# Fitting a nanobody to the strands and acidic loop of a bacterial lipoprotein

The site on this target, a bacterial periplasmic or secreted lipoprotein, posed a mixed chemical problem. Its strands offered small hydrophobic side chains to cover, while the adjoining acidic loop carried polar groups that need new hydrogen-bond partners when water is displaced. All structures and effects described here were computed, not measured.

Target: MSSALPVLSGREVVRVFETFGWQVARQSVSHIIMVKEGEQVTLSVPDHREVAKGTLRSLIRTAGITVQEFVSGMR

Starting nanobody: QLQLVESGGGLVQAGGSLRLSCTASGSTSLMGWFRQGPGKEREFVAVITSSGTSTYYVDSVKGRFTISRDNAKNTLYLQMNSLKSEDTAVYYCAANDANDVSFDRYWGKGTRVTVSS

Modelled complex:
Amino acid sequence: MSSALPVLSGREVVRVFETFGWQVARQSVSHIIMVKEGEQVTLSVPDHREVAKGTLRSLIRTAGITVQEFVSGMR
Amino acid sequence: QLQLVESGGGLVQAGGSLRLSCTASGSTSLMGWFRQGPGKEREFVAVITSSGTSTYYVDSVKGRFTISRDNAKNTLYLQMNSLKSEDTAVYYCAANDANDVSFDRYWGKGTRVTVSS
Repeated sequence: MSSALPVLSGREVVRVFETFGWQVARQSVSHIIMVKEGEQVTLSVPDHREVAKGTLRSLIRTAGITVQEFVSGMR
Repeated sequence: QLQLVESGGGLVQAGGSLRLSCTASGSTSLMGWFRQGPGKEREFVAVITSSGTSTYYVDSVKGRFTISRDNAKNTLYLQMNSLKSEDTAVYYCAANDANDVSFDRYWGKGTRVTVSS
């Protein structure tokens, strides 16, 4: 069931979430905060060269999509 | 090129209120407020999505500041209540162009808020 998530940087993770309607609200040295129209939650994406896969799975869950949907947005 | 003009800044006593406005020259998507206090780096204050239904605030202003927008007037607002001396800053309006796929952010020149004790 678990798709092999590729190794992604924080900025690459942000770009994928943008395809699902998330927009960058705030950038700091360590994190990028994203918001989405109609959503009350935010995403806090670490601005690392390599985002831990557990962190990425948590972000995907918070975004309300599946791993398969996330991977499809990488295309 | 999207242009943003802030207004409403001024001198106000601690505990007081002030309402900032920002008028955009064209259609915007995400809009927000940032501020830069004396000797400090510019910091995020609040953001509001295009329809006005989703907002996000820095913790230090939650419950005191309210961001809103009037899309018919291309205008963003920041209602600032219970002002503290640490709110003293130049406040900048920021917006993404609704027609720009690059998500580049445009900035106003700022409006100064001074909170006196």

Numbering is sequential along each chain and follows no antibody scheme. Each step made one or more swaps in the working design, the best nanobody up to that point.

## 1. Threonine 49 to histidine

Thr49, in the binder's CDR2 loop, lay against target Val35 and Glu37 and hydrogen-bonded to the latter. With histidine, the variant scored far below the working design. It had no reliable pose; the ring was probably too bulky for the space.

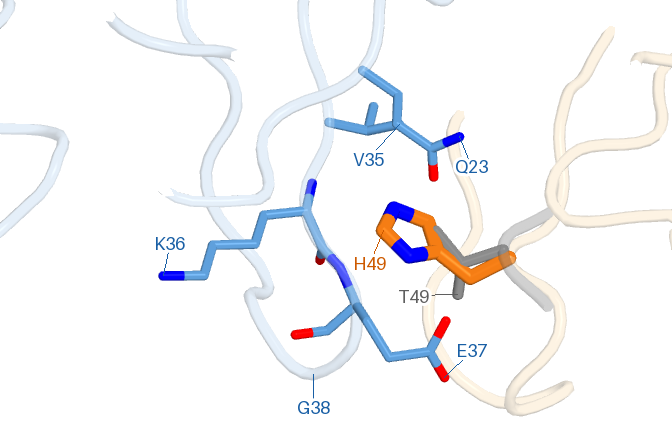
Threonine 49 (gray) to histidine (orange), overlaid on the earlier pose, with target Val35 and Glu37 among the residues in blue. These views use one predicted model apiece and draw its polar contacts as dashes; only those that persist from model to model count as bonds in the text.

## 2. Serine 29 to glycine

Ser29, in the binder's CDR1, only grazed target Gln23. Predicted affinity was essentially unchanged, and serine stayed. Glycine made no lasting contact, and the hydroxyl seemed to have contributed little.

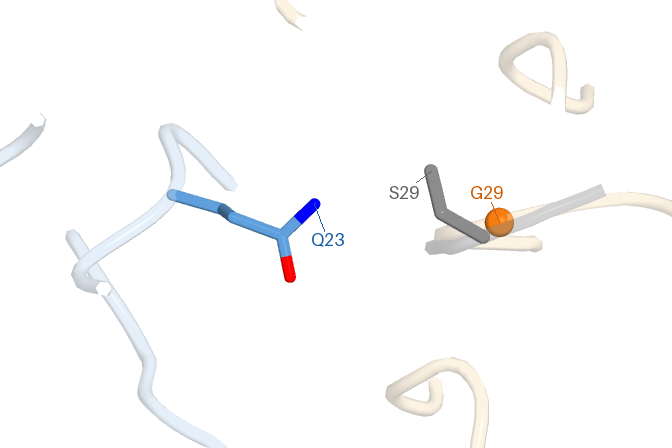
Serine 29 to glycine, near target Gln23.

## 3. Asparagine 96 to tyrosine

Asn96, early in the binder's CDR3, also just reached target Gln23. The swap ranked far worse. No dependable binding geometry emerged, so crowding or a distorted CDR3 remained only possible explanations.

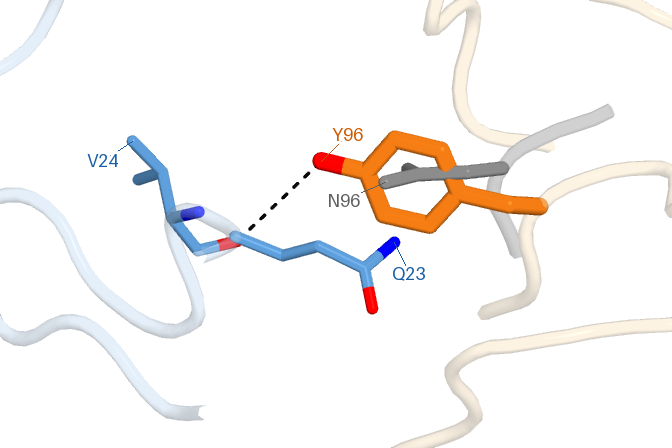
Asparagine 96 to tyrosine, with target Gln23 and Val24.

## 4. Arginine 105 to tyrosine

Binder Arg105, late in CDR3, hydrogen-bonded to the backbone of target Val24 and Ala25. Predicted affinity was lower with tyrosine. Its placement was uncertain, but one hydroxyl probably could not replace arginine's several hydrogen-bond donors.

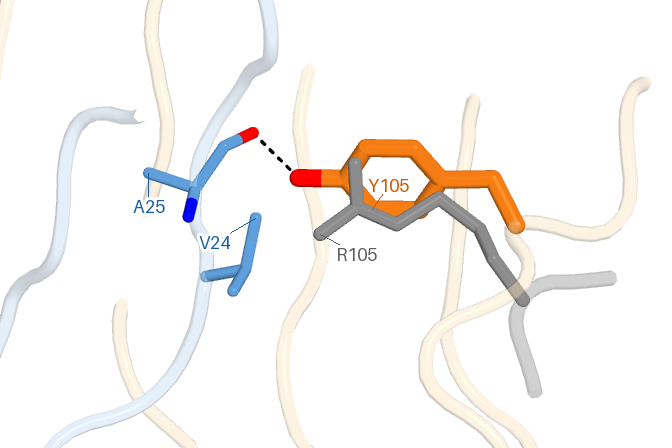
Arginine 105 to tyrosine, with target Val24 and Ala25.

## 5. Arginine 105 to leucine

The same arginine, bonded to the target strand's backbone, was next replaced with leucine. This variant scored far below the working design and had no trustworthy pose. Leucine's side chain cannot hydrogen-bond at all, which fitted a need for donors here.

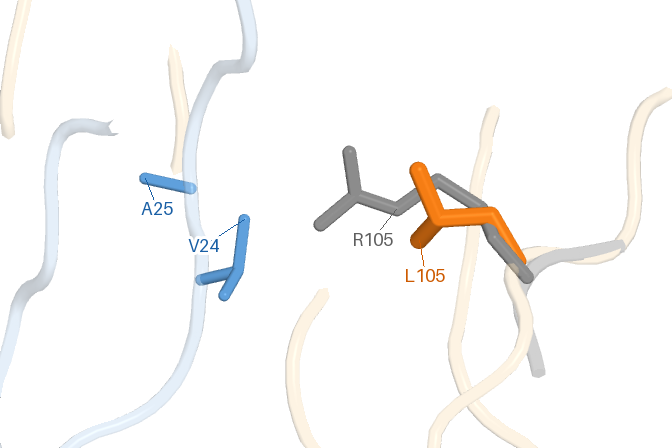
Arginine 105 to leucine, overlaid on the earlier pose by target Val24 and Ala25.

## 6. Serine 51 to arginine

Binder Ser51, in CDR2, hydrogen-bonded to target Glu37 through both backbone and side chain. Arginine ranked better and entered the working design. It kept the backbone bond and lay against Glu37, while binder Gly52 and Thr53 gained backbone bonds to that glutamate. A closer grip by the loop, perhaps aided by opposite charges, likely explained the gain.

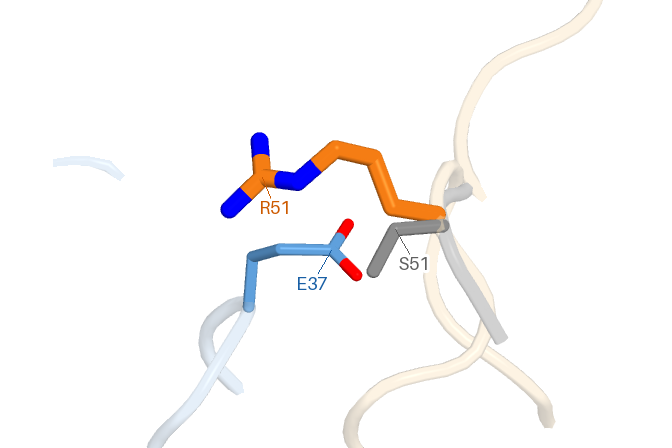
Serine 51 to arginine, with target Glu37.

## 7. Leucine 30 to arginine

Binder Leu30, in CDR1, rested against target Gln23. The swap was expected to reduce affinity sharply. The complex could not be modelled with confidence; a long, charged side chain may have disrupted packing at the interface or within CDR1.

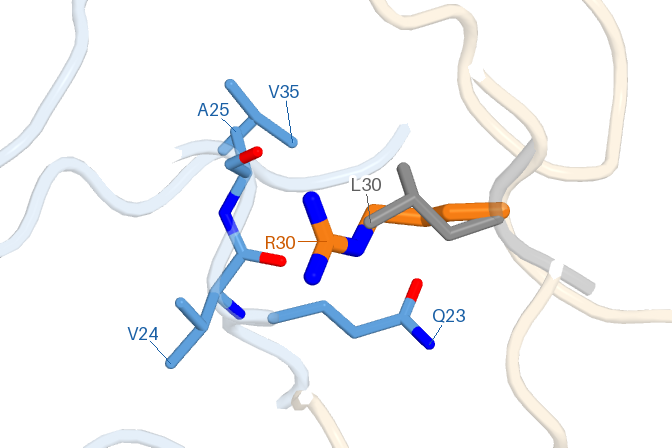
Leucine 30 to arginine, overlaid on the earlier pose by target Gln23, Val24, Ala25 and Val35.

## 8. Threonine 49 to alanine, arginine 51 to serine, tyrosine 56 to phenylalanine

Binder Thr49 touched target Val35 and, with binder Arg51, held target Glu37. Binder Tyr56, just past CDR2, covered target Ile33 and Thr42. Together the swaps ranked far worse, leaving no reliable pose. Losing the hydroxyls at 49 and 56 or undoing step 6 could each have contributed.

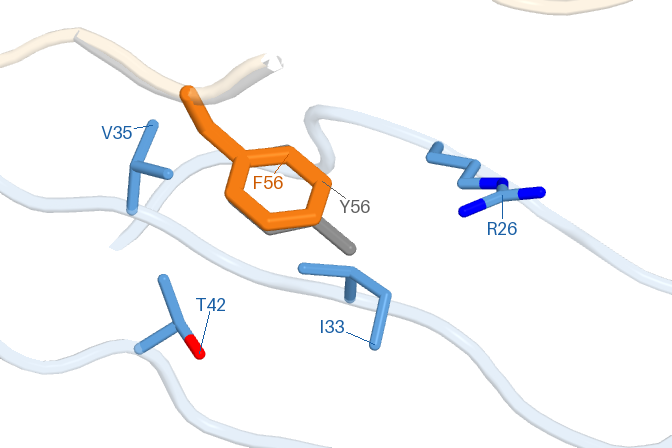
Tyrosine 56 to phenylalanine, overlaid on the earlier pose by target Arg26, Ile33, Val35 and Thr42.

## 9. Phenylalanine 103 to histidine

In CDR3, binder Phe103 leaned on target Glu18. Predicted affinity was higher with histidine, which was carried forward. His103 merely brushed target Gln23, so contacts did not explain the gain. A more polar ring may have suited these polar surroundings.

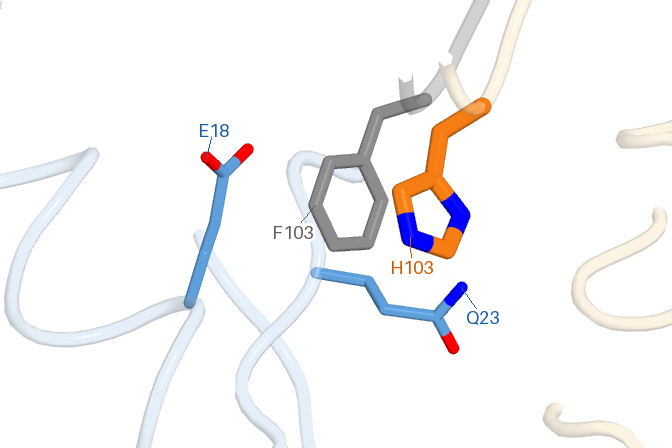
Phenylalanine 103 to histidine, with target Glu18 and Gln23.

## 10. Aspartate 104 to tyrosine

Binder Asp104 had no persistent contact with the target. The variant scored about level with the working design and was not kept. Tyr104 lay against target Ala25 and hydrogen-bonded to its backbone, but binder Arg105 lost its bond to target Val24. The gain and loss may have cancelled.

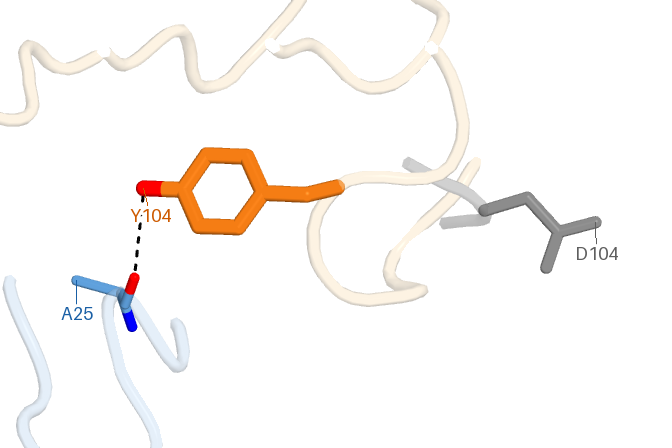
Aspartate 104 to tyrosine by target Ala25, with the old binder overlaid on the new pose.

## 11. Tyrosine 56 to threonine

Binder Tyr56 now spanned target Ile33, Val35 and Thr42. Threonine gave a much lower predicted affinity. It reached only Thr42, while binder Thr53 lost its bond to target Gln40 and binder Ser54 lost those to target Lys36 and Gly38. The ring apparently both covered the strands and steadied CDR2.

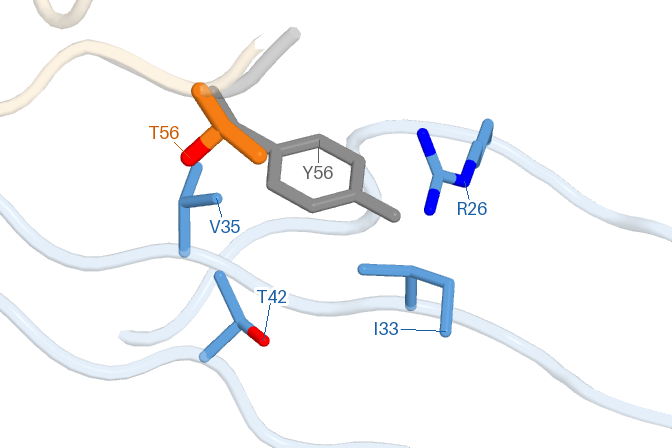
Tyrosine 56 to threonine, with target Arg26, Ile33, Val35 and Thr42.

## 12. Serine 29 to aspartate

Binder Ser29 still made only glancing contact with target Gln23. Aspartate ranked far worse and yielded no dependable pose. Since glycine had been tolerated, added charge or bulk was a likelier cause than the missing hydroxyl.

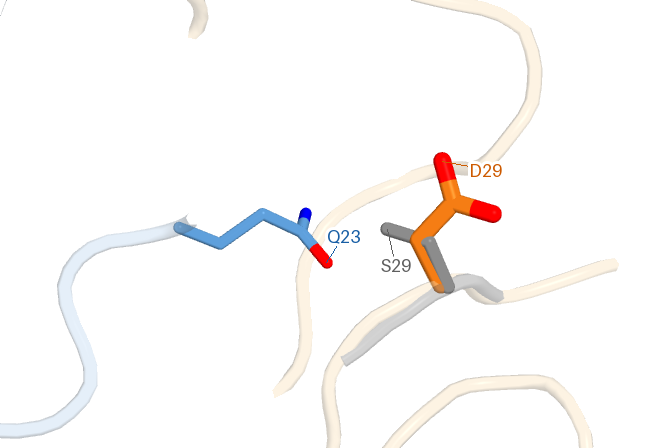
Serine 29 to aspartate, overlaid on the earlier pose by target Gln23.

## 13. Serine 50 to tyrosine

Binder Ser50 bonded to target Glu37 through its backbone. The swap was expected to enhance affinity and joined the working design. Tyr50 kept that bond, and the new contacts arose elsewhere: binder Ser29 hydrogen-bonded to target Gln23, and binder Leu30 and Tyr56 met target Val35 and Arg26, respectively. The benefit seemed indirect, perhaps a shift in how the nanobody sat.

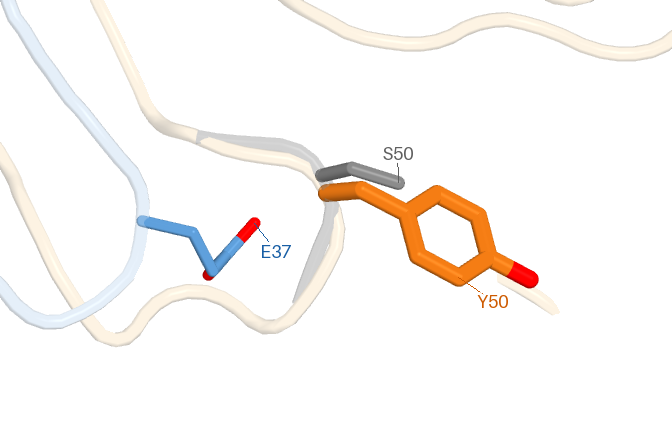
Serine 50 to tyrosine, with target Glu37.

## 14. Tyrosine 50 to serine, histidine 103 to tyrosine, aspartate 104 to tyrosine

In the binder, Tyr50 made a backbone bond to target Glu37, His103 skimmed target Glu18, and Asp104 had no regular partner. The combination scored above the working design and replaced it.

Ser50 kept the backbone bond, Tyr103 settled against target Val24 and Gln27, and Tyr104 engaged target Ala25 as in step 10. Binder Thr49 regained contact with target Val35 as binder Val47 lost it, and the step 13 contacts of Ser29 and Tyr56 disappeared. This design differed from the neutral step 10 variant only at position 103, which pointed to Tyr103 and its strand packing, at least alongside Tyr104.

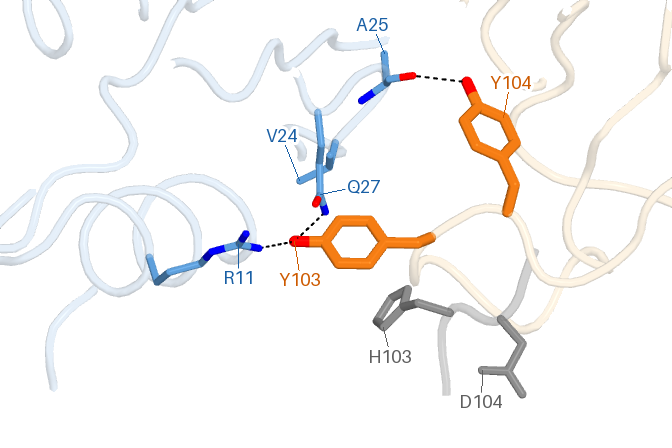
Histidine 103 and aspartate 104 to tyrosines by target Val24, Ala25 and Gln27, with the old binder overlaid on the new pose.

## 15. Threonine 49 to leucine, threonine 53 to histidine, serine 54 to tyrosine

All three binder residues hydrogen-bonded to the target's loop: Thr49 to Glu37, Thr53 to Glu37, Gly38 and Gln40, and Ser54 to the backbone of Lys36, Gly38 and Glu39. Predicted affinity was far lower after the swaps, and the pose was uncertain. Larger side chains probably broke this close network, though no single swap could be blamed.

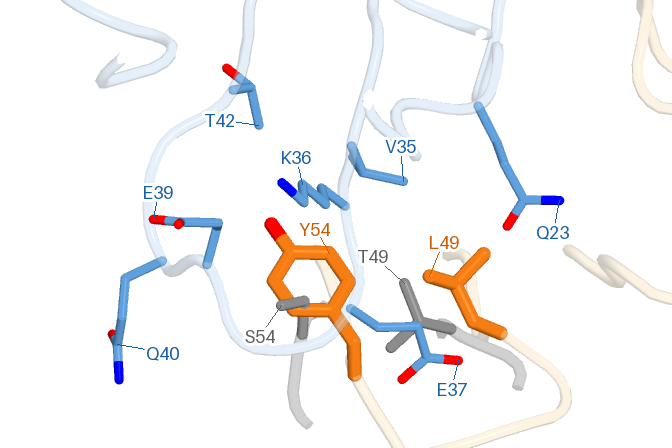
Serine 54 to tyrosine and threonine 49 to leucine, with target Val35, Lys36, Glu37, Glu39 and Gln40.

## 16. Tyrosine 56 to asparagine

Binder Tyr56 lay over target Ile33 and Thr42 and hydrogen-bonded to target Arg26. Asparagine scored far below the working design. Like threonine, it touched only Thr42, again suggesting that a short polar side chain could not cover this surface.

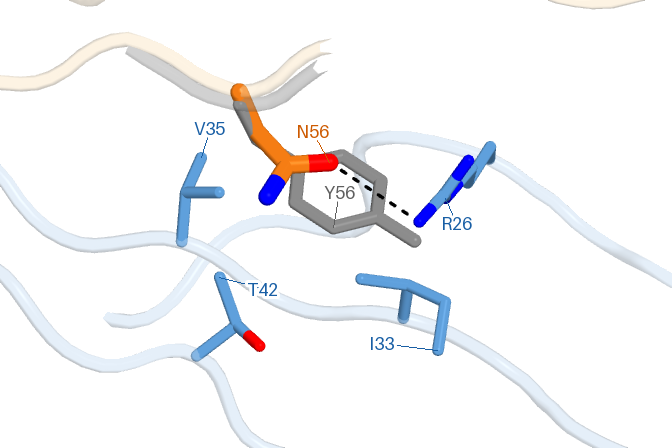
Tyrosine 56 to asparagine, with target Arg26, Ile33, Val35 and Thr42.

## What the predictions favored

The step 14 design was the best overall and ranked far better than the start. It carried serine 51 to arginine, phenylalanine 103 to tyrosine and aspartate 104 to tyrosine, and its interface was modelled with confidence.

Final nanobody: QLQLVESGGGLVQAGGSLRLSCTASGSTSLMGWFRQGPGKEREFVAVITSRGTSTYYVDSVKGRFTISRDNAKNTLYLQMNSLKSEDTAVYYCAANDANDVSYYRYWGKGTRVTVSS

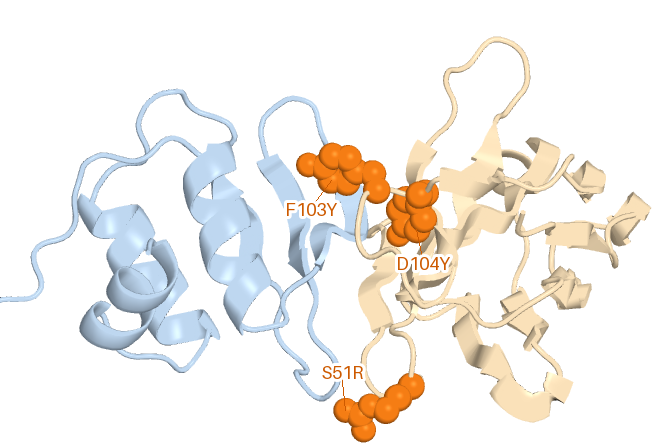
The final complex, with the target pale blue, the binder pale orange and side chains changed from the start as orange spheres.

At the target's acidic loop, the predictions favored a CDR2 backbone wrapped around target Glu37, with arginine at binder position 51 and small hydroxyl side chains at 49, 53 and 54. On the strands, they favored binder Tyr56 over target Ile33 and Thr42, binder Leu30 against target Gln23, and binder Tyr103 on target Val24 and Gln27. Binder Tyr104 reached target Ala25 but was neutral alone. Arginine was preferred at binder position 105 when tested, although its bonds were absent from the final interface.

The swaps to avoid, by these predictions, were short polar residues at binder position 56, histidine at 49 or combined bulk at 49, 53 and 54, arginine at 30, and leucine or tyrosine at 105. Aspartate at 29 and tyrosine at 96 also ranked far worse, so a faint contact did not mean that a position was free to change.